Q: The target is a PH domain-containing protein from Nostoc sp., possibly just one domain of it, and the binder is a 93-residue minibinder.

Target: MSFNSFSDETKAYVLEGVALASDEKPCILSFVNLNHWCLITNERLIWTNYQEFNNLHYEAIETVDINKESLLRLGAYFKKQNQEINIKTESGENFIVNIGEAGGSVFALLSVLGWAVAKKKH

Starting binder: NKYKVEEFDFDKGKFEPDIEVEDGKIEVEVKDDDGNSVEVEVKDGEVKAEYDFPDDDDDFFVFNVYDEDDDLLLVFSKDDGKLKVFVLPEDFN

Structure prediction before any mutation:
């Protein structure tokens, strides 16, 4: 969902946990609960899954793609049930991010992240 | 024209997009042969959308809308018979 479409309480909670730069703008939020959300800004991907807090600037990301293990596991149900994206960093790390939404939302976020990563590398 | 729409990961490339841009307003209209339609207007950061998905199937689509500089302006998708619209800020640079 677009970040501005959320309640002021949810937006404040998410932003309180994140040290955004003065010119950094929150764009898209996927919010499952207080300990599970995924935020896209114009500079980075930020996500938490309970006690983990992670962020990756687009410059540090090599690729964003579907998770191939999820594809094999889910088969014909992949498009409707998959909630995961796979991120490979330029340093060779791999992250599996559960965005908490399935279907078109996964592919829309892949489109946004793929574009943002490509844009930062030019 | 100056703008393009890309369908992401669909087998149904029957959509006929019509895109108009003037004075800070973006209008996108997409229709297919099955009666599916999407109309999205973005003006001054406000999104207005109308849609009709007559078939209640499990298929979905995602459309990316770009400007002439390949900057992504918005993404919209059908999911569970509903439209979701993701608007990117103009200064995402």
């Amino acid at each position: 969902m677009s970040f501005n479409s959320f309640s002021d309480e949810t937006k404040a909670y998410v932003l309180e946990g994140v040290a955004l730069a003065s010119d950094e703008k929150p764009c898209i939020l996927s919010f499952v609960n207080l300990n599970h959300w995924c935020l896209i800004t114009n500079e980075r991907l930020i996500w938490t899954n309970y006690q983990e807090f992670n962020n990756l600037h687009y410059e540090a990301i090599e690729t964003v793609d579907i998770n191939k293990e999820s594809l094999l596991r889910l088969g014909a149900y992949f498009k409707k049930q998959n909630q995961e994206i796979n991120i490979k960093t330029e340093s060779g790390e791999n992250f599996i991010v559960n965005i908490g939404e399935a279907g078109g939302s996964v592919f829309a976020l892949l489109s946004v992240l793929g574009w943002a990563v490509a844009k930062k590398k030019h | 024209n100056k703008y393009k729409v890309e369908e992401f990961d669909f087998d149904k490339g029957k959509f006929e997009p019509d895109i108009e841009v003037e004075d800070g307003k973006i209008e996108v209209e997409v229709k297919d042969d099955d009666g599916n339609s999407v109309e999205v207007e973005v003006k001054d950061g406000e999104v207005k959308a109308e849609y009709d998905f007559p078939d209640d199937d499990d298929d979905f689509f995602v459309f990316n809308v770009y400007d002439e500089d390949d900057d992504l302006l918005l993404v919209f998708s059908k999911d569970d018979g509903k439209l979701k619209v993701f608007v990117l800020p103009e200064d995402f640079n």

Where do they meet?

A: Mainly along a target helix bearing Gly104, Phe107, Ala108, Ser111, Val112 and Trp115, which the binder covers with strands and loops. The target's Lys79 and Lys80 lie to one side, and its Lys25, Cys27 and Thr41 to the other. All structures and outcomes here are computed predictions, judged at the interface rather than measured.

Q: Call the best binder so far the template, beginning with this one. What happens with asparagine 64 to lysine, aspartate 71 to leucine and leucine 72 to isoleucine?

A: The mutant ranks worse. In the template, Asn64 hydrogen-bonds to the target's Ser111, Asp71 pairs with its Lys119, and Leu72 rests on its Val112 and Trp115. Leucine cannot form that salt bridge, but the mutant has no reliable pose, so the cause is uncertain.

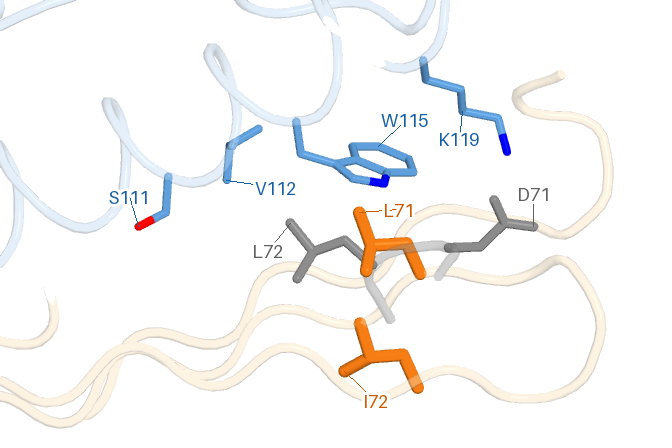
Aspartate 71 to leucine and leucine 72 to isoleucine, overlaid on the template's pose near the target's Trp115 and Lys119, with old side chains gray, new ones orange and target residues blue. These views use one predicted model apiece and draw its polar contacts as dashes; the text counts only contacts that most of the models share.

Q: And phenylalanine 60 to asparagine with phenylalanine 92 to tyrosine?

A: Computed binding goes down. The binder's Phe60 covers the target's Lys79, Gly103, Gly104 and Phe107, while Phe92 nestles among target residues including Cys27, Tyr58 and Trp115. Both swaps add polarity at packed positions, a plausible cost, though the mutant cannot be placed with confidence.

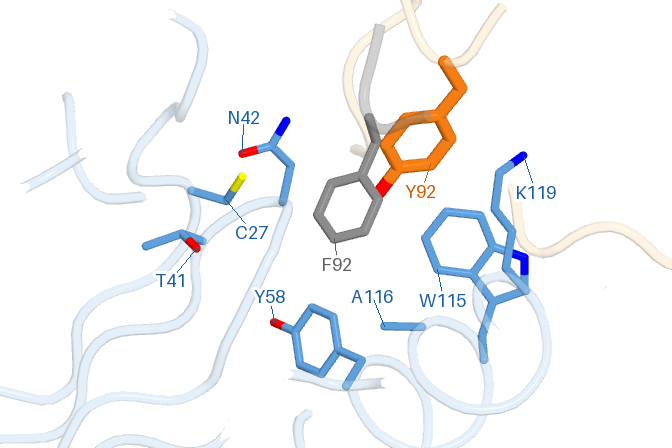
Phenylalanine 92 to tyrosine, overlaid on the template's pose among the target's Cys27, Tyr58 and Trp115.

Q: What about phenylalanine 8 to arginine and aspartate 91 to glutamate?

A: The ranking holds about steady. Arg8 trades packing on the target's Phe107 for a hydrogen bond to its Ser111, and the binder's Phe10 picks up Phe107. Glu91 still touches the target's Lys25, but a backbone hydrogen bond with its Asn42 replaces the salt bridge. These exchanges seem to cancel.

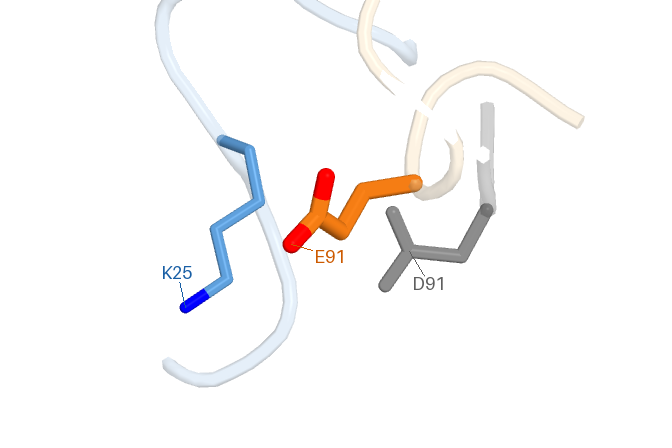
Aspartate 91 to glutamate beside the target's Lys25.

Q: How about phenylalanine 8 to valine, aspartate 79 to alanine and phenylalanine 92 to isoleucine?

A: They are predicted to diminish binding. Smaller side chains replace those touching the target's Phe107, its Gly103 and the hollow by its Cys27. Lost packing is a reasonable guess, with no dependable pose to confirm it.

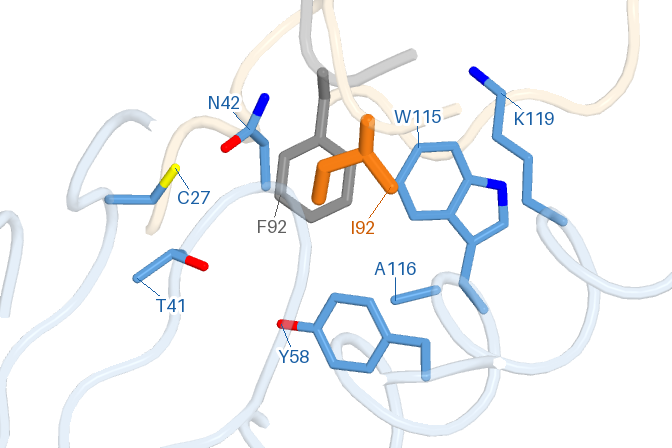
Phenylalanine 92 to isoleucine near the target's Cys27, Tyr58 and Trp115.

Q: Aspartate 70 to glycine with proline 89 to asparagine?

A: Computed binding is essentially unchanged. Position 70 loses its backbone hydrogen bond with the target's Trp115, while Asn89 lies against the target's Cys27 as proline does. The binder's Asp91 exchanges its salt bridge for a backbone hydrogen bond. These loop positions appear tolerant.

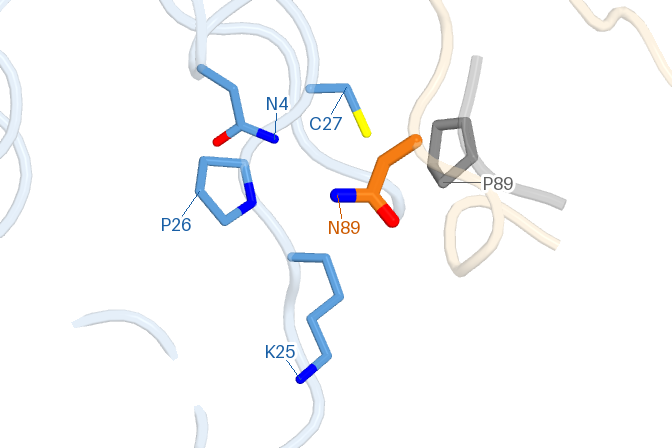
Proline 89 to asparagine near the target's Lys25, Pro26 and Cys27.

Q: What comes of glutamate 50 to lysine and aspartate 79 to glutamine?

A: This mutant ranks about level with the template. Position 50 makes no lasting target contact. Gln79 keeps touching the target's Gly103 and adds hydrogen bonds to the backbone of its Ala102 and Gly104, yet the pair brings no net gain.

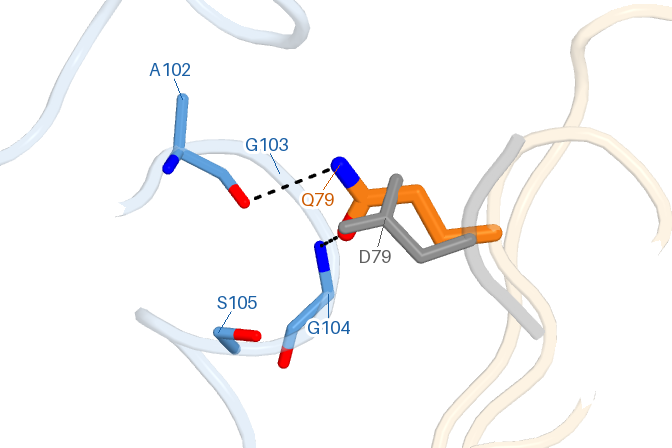
Aspartate 79 to glutamine beside the target's Ala102, Gly103 and Gly104.

Q: And aspartate 71 to glutamate, leucine 72 to valine and phenylalanine 86 to proline?

A: The modelled interaction gets weaker, and the pose is uncertain. The template's Phe86 lies in a strand, against the target's Met1, Ile28 and Ala108. Proline removes the aromatic ring and a backbone hydrogen-bond donor that strands use, although shortening Leu72 or lengthening Asp71 could also contribute.

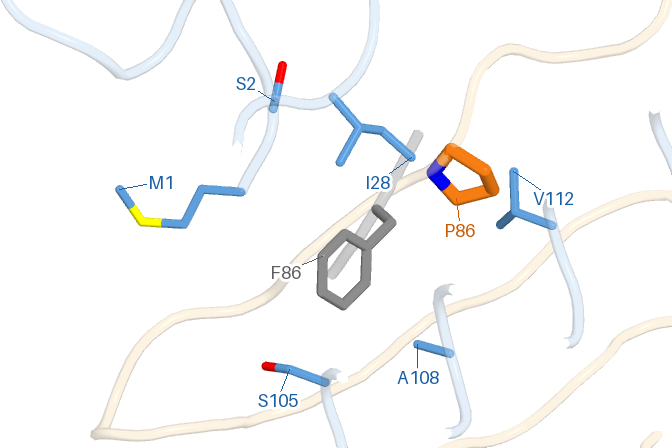
Phenylalanine 86 to proline near the target's Met1, Ile28 and Ala108.

Q: Aspartate 80 to glycine and valine 87 to isoleucine?

A: The pair ranks worse, without a trustworthy pose. The binder's Asp80 only grazes the target's Lys80, and Val87 only brushes its Ser2, so the contacts do not explain this.

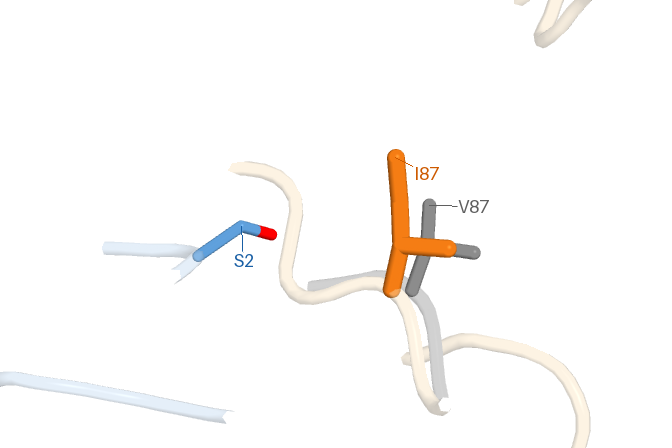
Valine 87 to isoleucine beside the target's Ser2.

Q: What about aspartate 9 to isoleucine, leucine 72 to glutamine and phenylalanine 92 to leucine?

A: Predicted binding goes down. Asp9 has no regular target contact, but Leu72 and Phe92 both lean on the target's Trp115. A polar amide and a smaller side chain may cover it less well, though no convincing pose emerges.

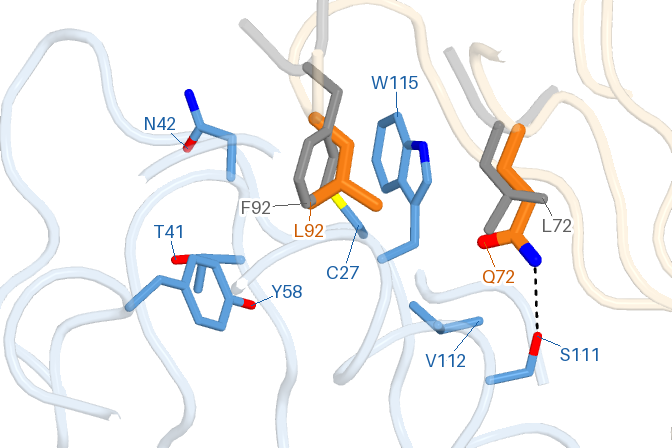
Phenylalanine 92 to leucine and leucine 72 to glutamine around the target's Val112 and Trp115.

Q: Aspartate 9 to serine, phenylalanine 60 to tryptophan and aspartate 79 to glutamine?

A: Together they are predicted to boost binding, and this becomes the template. Trp60 spreads a larger ring over the same target patch, where Gly103 and Gly104 leave room. Gln79 hydrogen-bonds to the backbone of the target's Ala102, Gly104 and Ser105. Ser9 skims the target's Lys79, and the binder's Phe10 now touches that lysine and its neighbor Lys80. Gln79 gave no gain alongside Lys50, so tryptophan is a likely contributor, but it is not isolated.

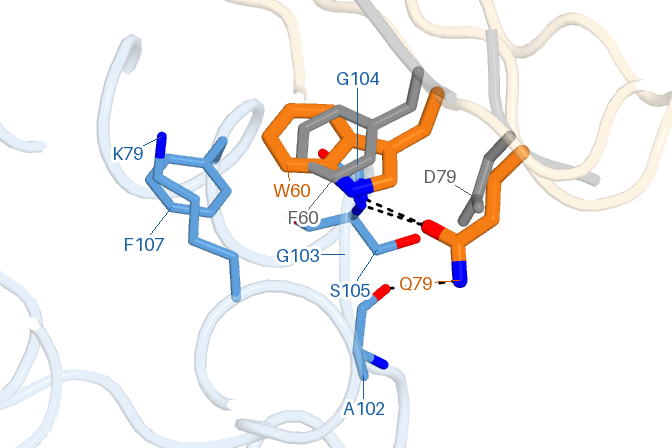
Phenylalanine 60 to tryptophan and aspartate 79 to glutamine near the target's Lys79, Gly103, Gly104 and Phe107.

Q: Now tryptophan 60 to phenylalanine with valine 75 to threonine?

A: The modelled interaction weakens. The ring at 60 shrinks, and threonine puts a hydroxyl where Val75 meets the target's nonpolar Ala108. Either could matter, as the mutant's position is unresolved.

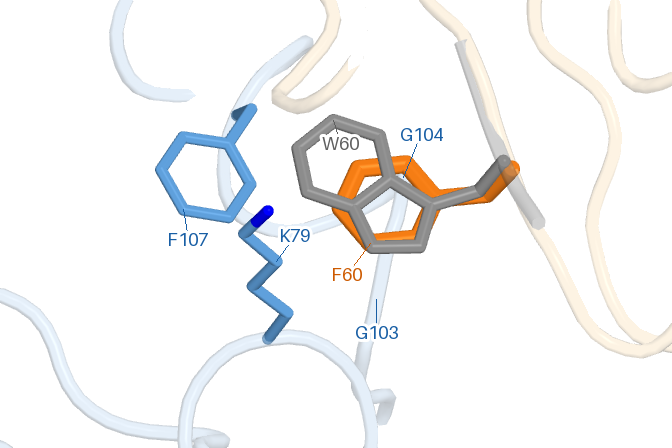
Tryptophan 60 to phenylalanine by the target's Lys79, Gly103, Gly104 and Phe107.

Q: Tyrosine 66 to aspartate and leucine 72 to phenylalanine?

A: This ranks far worse, with no reliable pose. Tyr66 only just reaches the target's Trp115, while Leu72 sits against it. Phenylalanine may fit there poorly, or aspartate may unsettle the binder strand at 66.

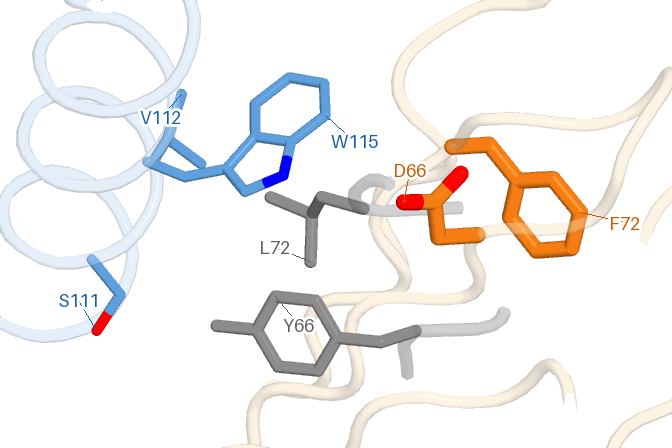
Leucine 72 to phenylalanine and tyrosine 66 to aspartate near the target's Ser111, Val112 and Trp115.

Q: What do phenylalanine 10 to aspartate and lysine 84 to arginine do?

A: Computed binding goes up, and both swaps enter the template. Asp10 turns simple packing on the target's Lys80 into a salt bridge, and the binder's Asp59 now pairs with that lysine too. Arg84 keeps Lys84's salt bridge to the target's Glu101 and hydrogen bond to its Ser105. Better charge matching is a plausible reason.

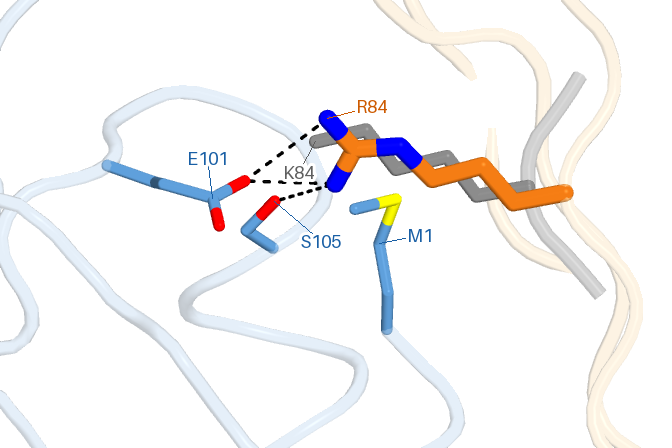
Lysine 84 to arginine near the target's Met1, Glu101 and Ser105.

Q: And tryptophan 60 to phenylalanine with glutamine 79 to aspartate?

A: The modelled interaction gets much weaker. The template's Trp60 donates a hydrogen bond to the backbone of the target's Lys79, which phenylalanine cannot do, and contact with the target's Gly103 goes too. Asp79 bonds to the target's Ser105 but loses glutamine's backbone hydrogen bonds. Bonding to exposed target backbone appears valuable here.

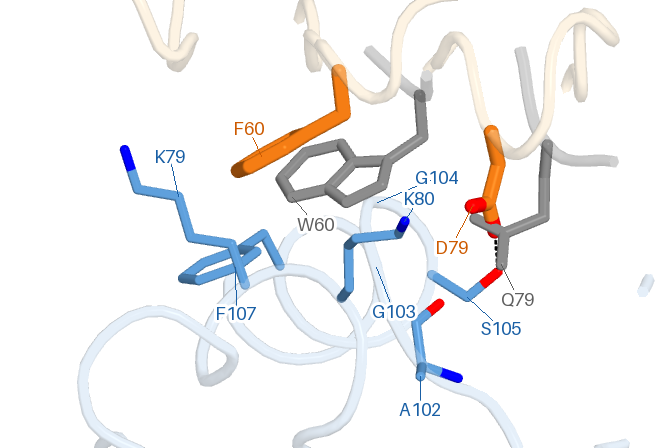
Tryptophan 60 to phenylalanine and glutamine 79 to aspartate near the target's Lys79, Ala102, Gly104 and Ser105.

Q: Phenylalanine 8 to isoleucine and serine 77 to leucine?

A: The mutant ranks better and takes over as template. Ile8 maintains contact with the target's Phe107. Ser77 has no steady contact in the preceding template, whereas Leu77 reaches the target's Gly104 and Ser105, probably filling a gap over these small residues.

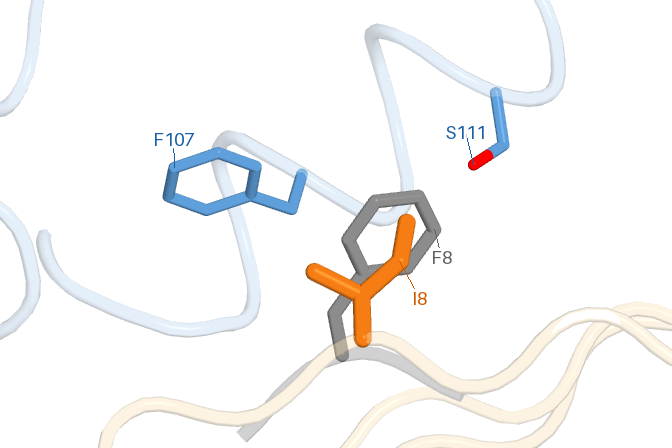
Phenylalanine 8 to isoleucine beside the target's Phe107 and Ser111.

Q: How about valine 5 to isoleucine, isoleucine 19 to leucine and phenylalanine 76 to leucine?

A: Predicted binding goes up, so these are carried forward. None consistently touches the target. The binder's Leu77 gains contact with the target's Ala108, while the binder's Asp58 loses a salt bridge to the target's Lys80. Repacking within the binder might be responsible, but the contacts leave that open.

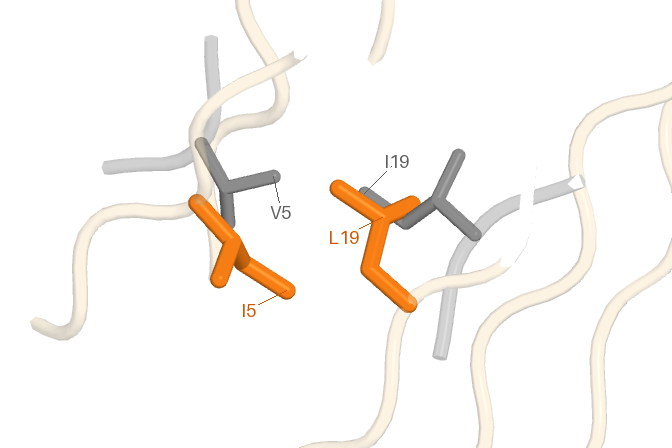
Valine 5 to isoleucine and isoleucine 19 to leucine, with no target residue close enough to draw.

Q: Valine 62 to phenylalanine with leucine 72 to asparagine?

A: Computed binding goes down sharply. Val62 fits against the target's Gly104 and Ala108, whereas Phe62 shifts toward its Phe107 and Ser111. The binder's Val75 and Leu77 lose Ala108, and Ile8 loses Phe107, suggesting that the ring wedges its neighbors away. Asn72 still touches the target's Trp115, but loses its Ser111 and offers a more polar surface.

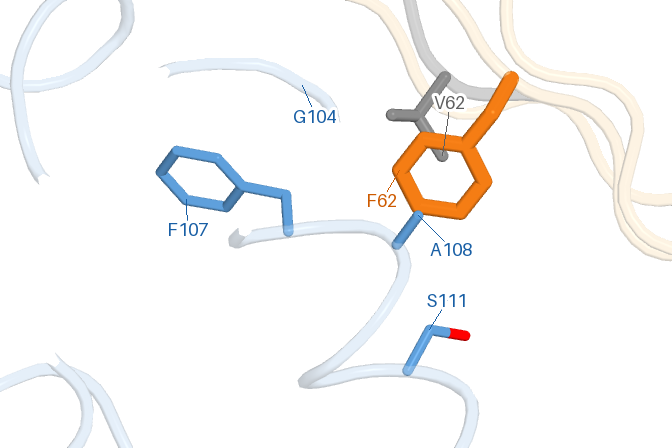
Valine 62 to phenylalanine near the target's Gly104, Phe107, Ala108 and Ser111.

Q: What about isoleucine 8 to phenylalanine, aspartate 10 to phenylalanine and tryptophan 60 to phenylalanine?

A: These are predicted to diminish binding greatly. Phe8 still meets the target's Phe107, but Phe10 gives up the salt bridge to its Lys80, and Phe60 loses both packing and the backbone hydrogen bond at its Lys79. Nonpolar rings alone seem a poorer match for this edge.

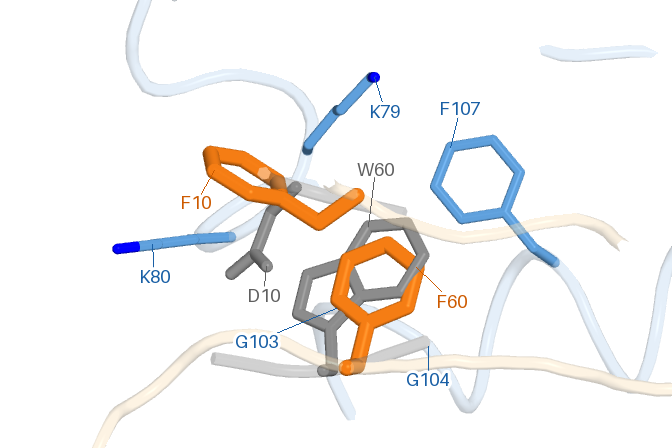
Tryptophan 60 to phenylalanine and aspartate 10 to phenylalanine near the target's Lys79, Lys80 and Phe107.

Q: Glutamate 22 to lysine and valine 87 to asparagine?

A: The modelled interaction gets stronger, making this the template. Neither position holds a target contact. The binder's Asp91 and Asn93 gain backbone hydrogen bonds with the target's Lys25, while Phe92 leaves the target's Tyr58. The binder's tail may settle differently, but how the swaps would cause that is unclear.

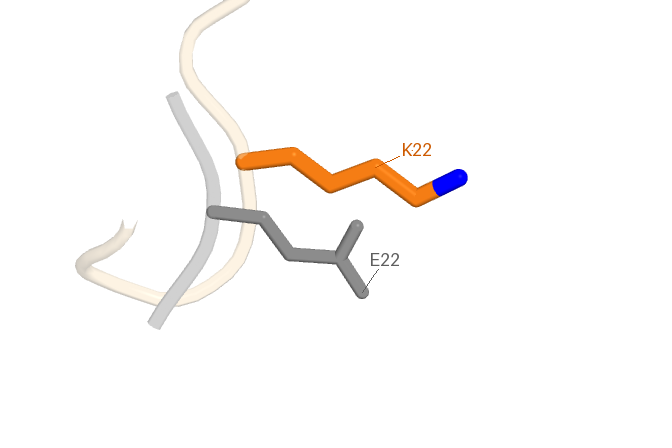
Glutamate 22 to lysine, with no target residue near enough to show.

Q: Which design is best overall?

A: That last mutant, which ranks far better than the start and has a confidently predicted interface.

Final binder: NKYKIEEISDDKGKFEPDLEVKDGKIEVEVKDDDGNSVEVEVKDGEVKAEYDFPDDDDDWFVFNVYDEDDDLLLVLLKQDGKLRVFNLPEDFN

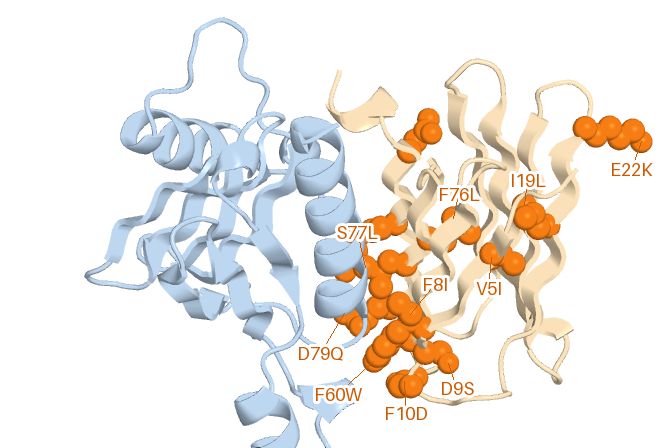
The final complex, with the target pale blue, the binder pale orange and side chains that differ from the start as orange spheres.

Q: So what does this target want from a binder?

A: The predictions favor aliphatic side chains at binder positions 62, 75 and 77, fitted over the target's Gly104 and Ala108. Around the target's Trp115 and nearby nonpolar surface, they favor keeping Leu72, Phe86 and Phe92, with Leu88 alongside. Trp60 supplies both a broad ring and a hydrogen bond to target backbone, and in its company Gln79 suits the backbone near the target's Ala102. At the rim, they favor acidic residues at binder positions 10 and 59 facing the target's Lys80, and a basic one at 84 facing its Glu101.

They disfavor a smaller residue at 60, bulk at 62, proline at 86, and replacing Leu72 or Phe92. Every mutant combines swaps, so each of these preferences remains an inference.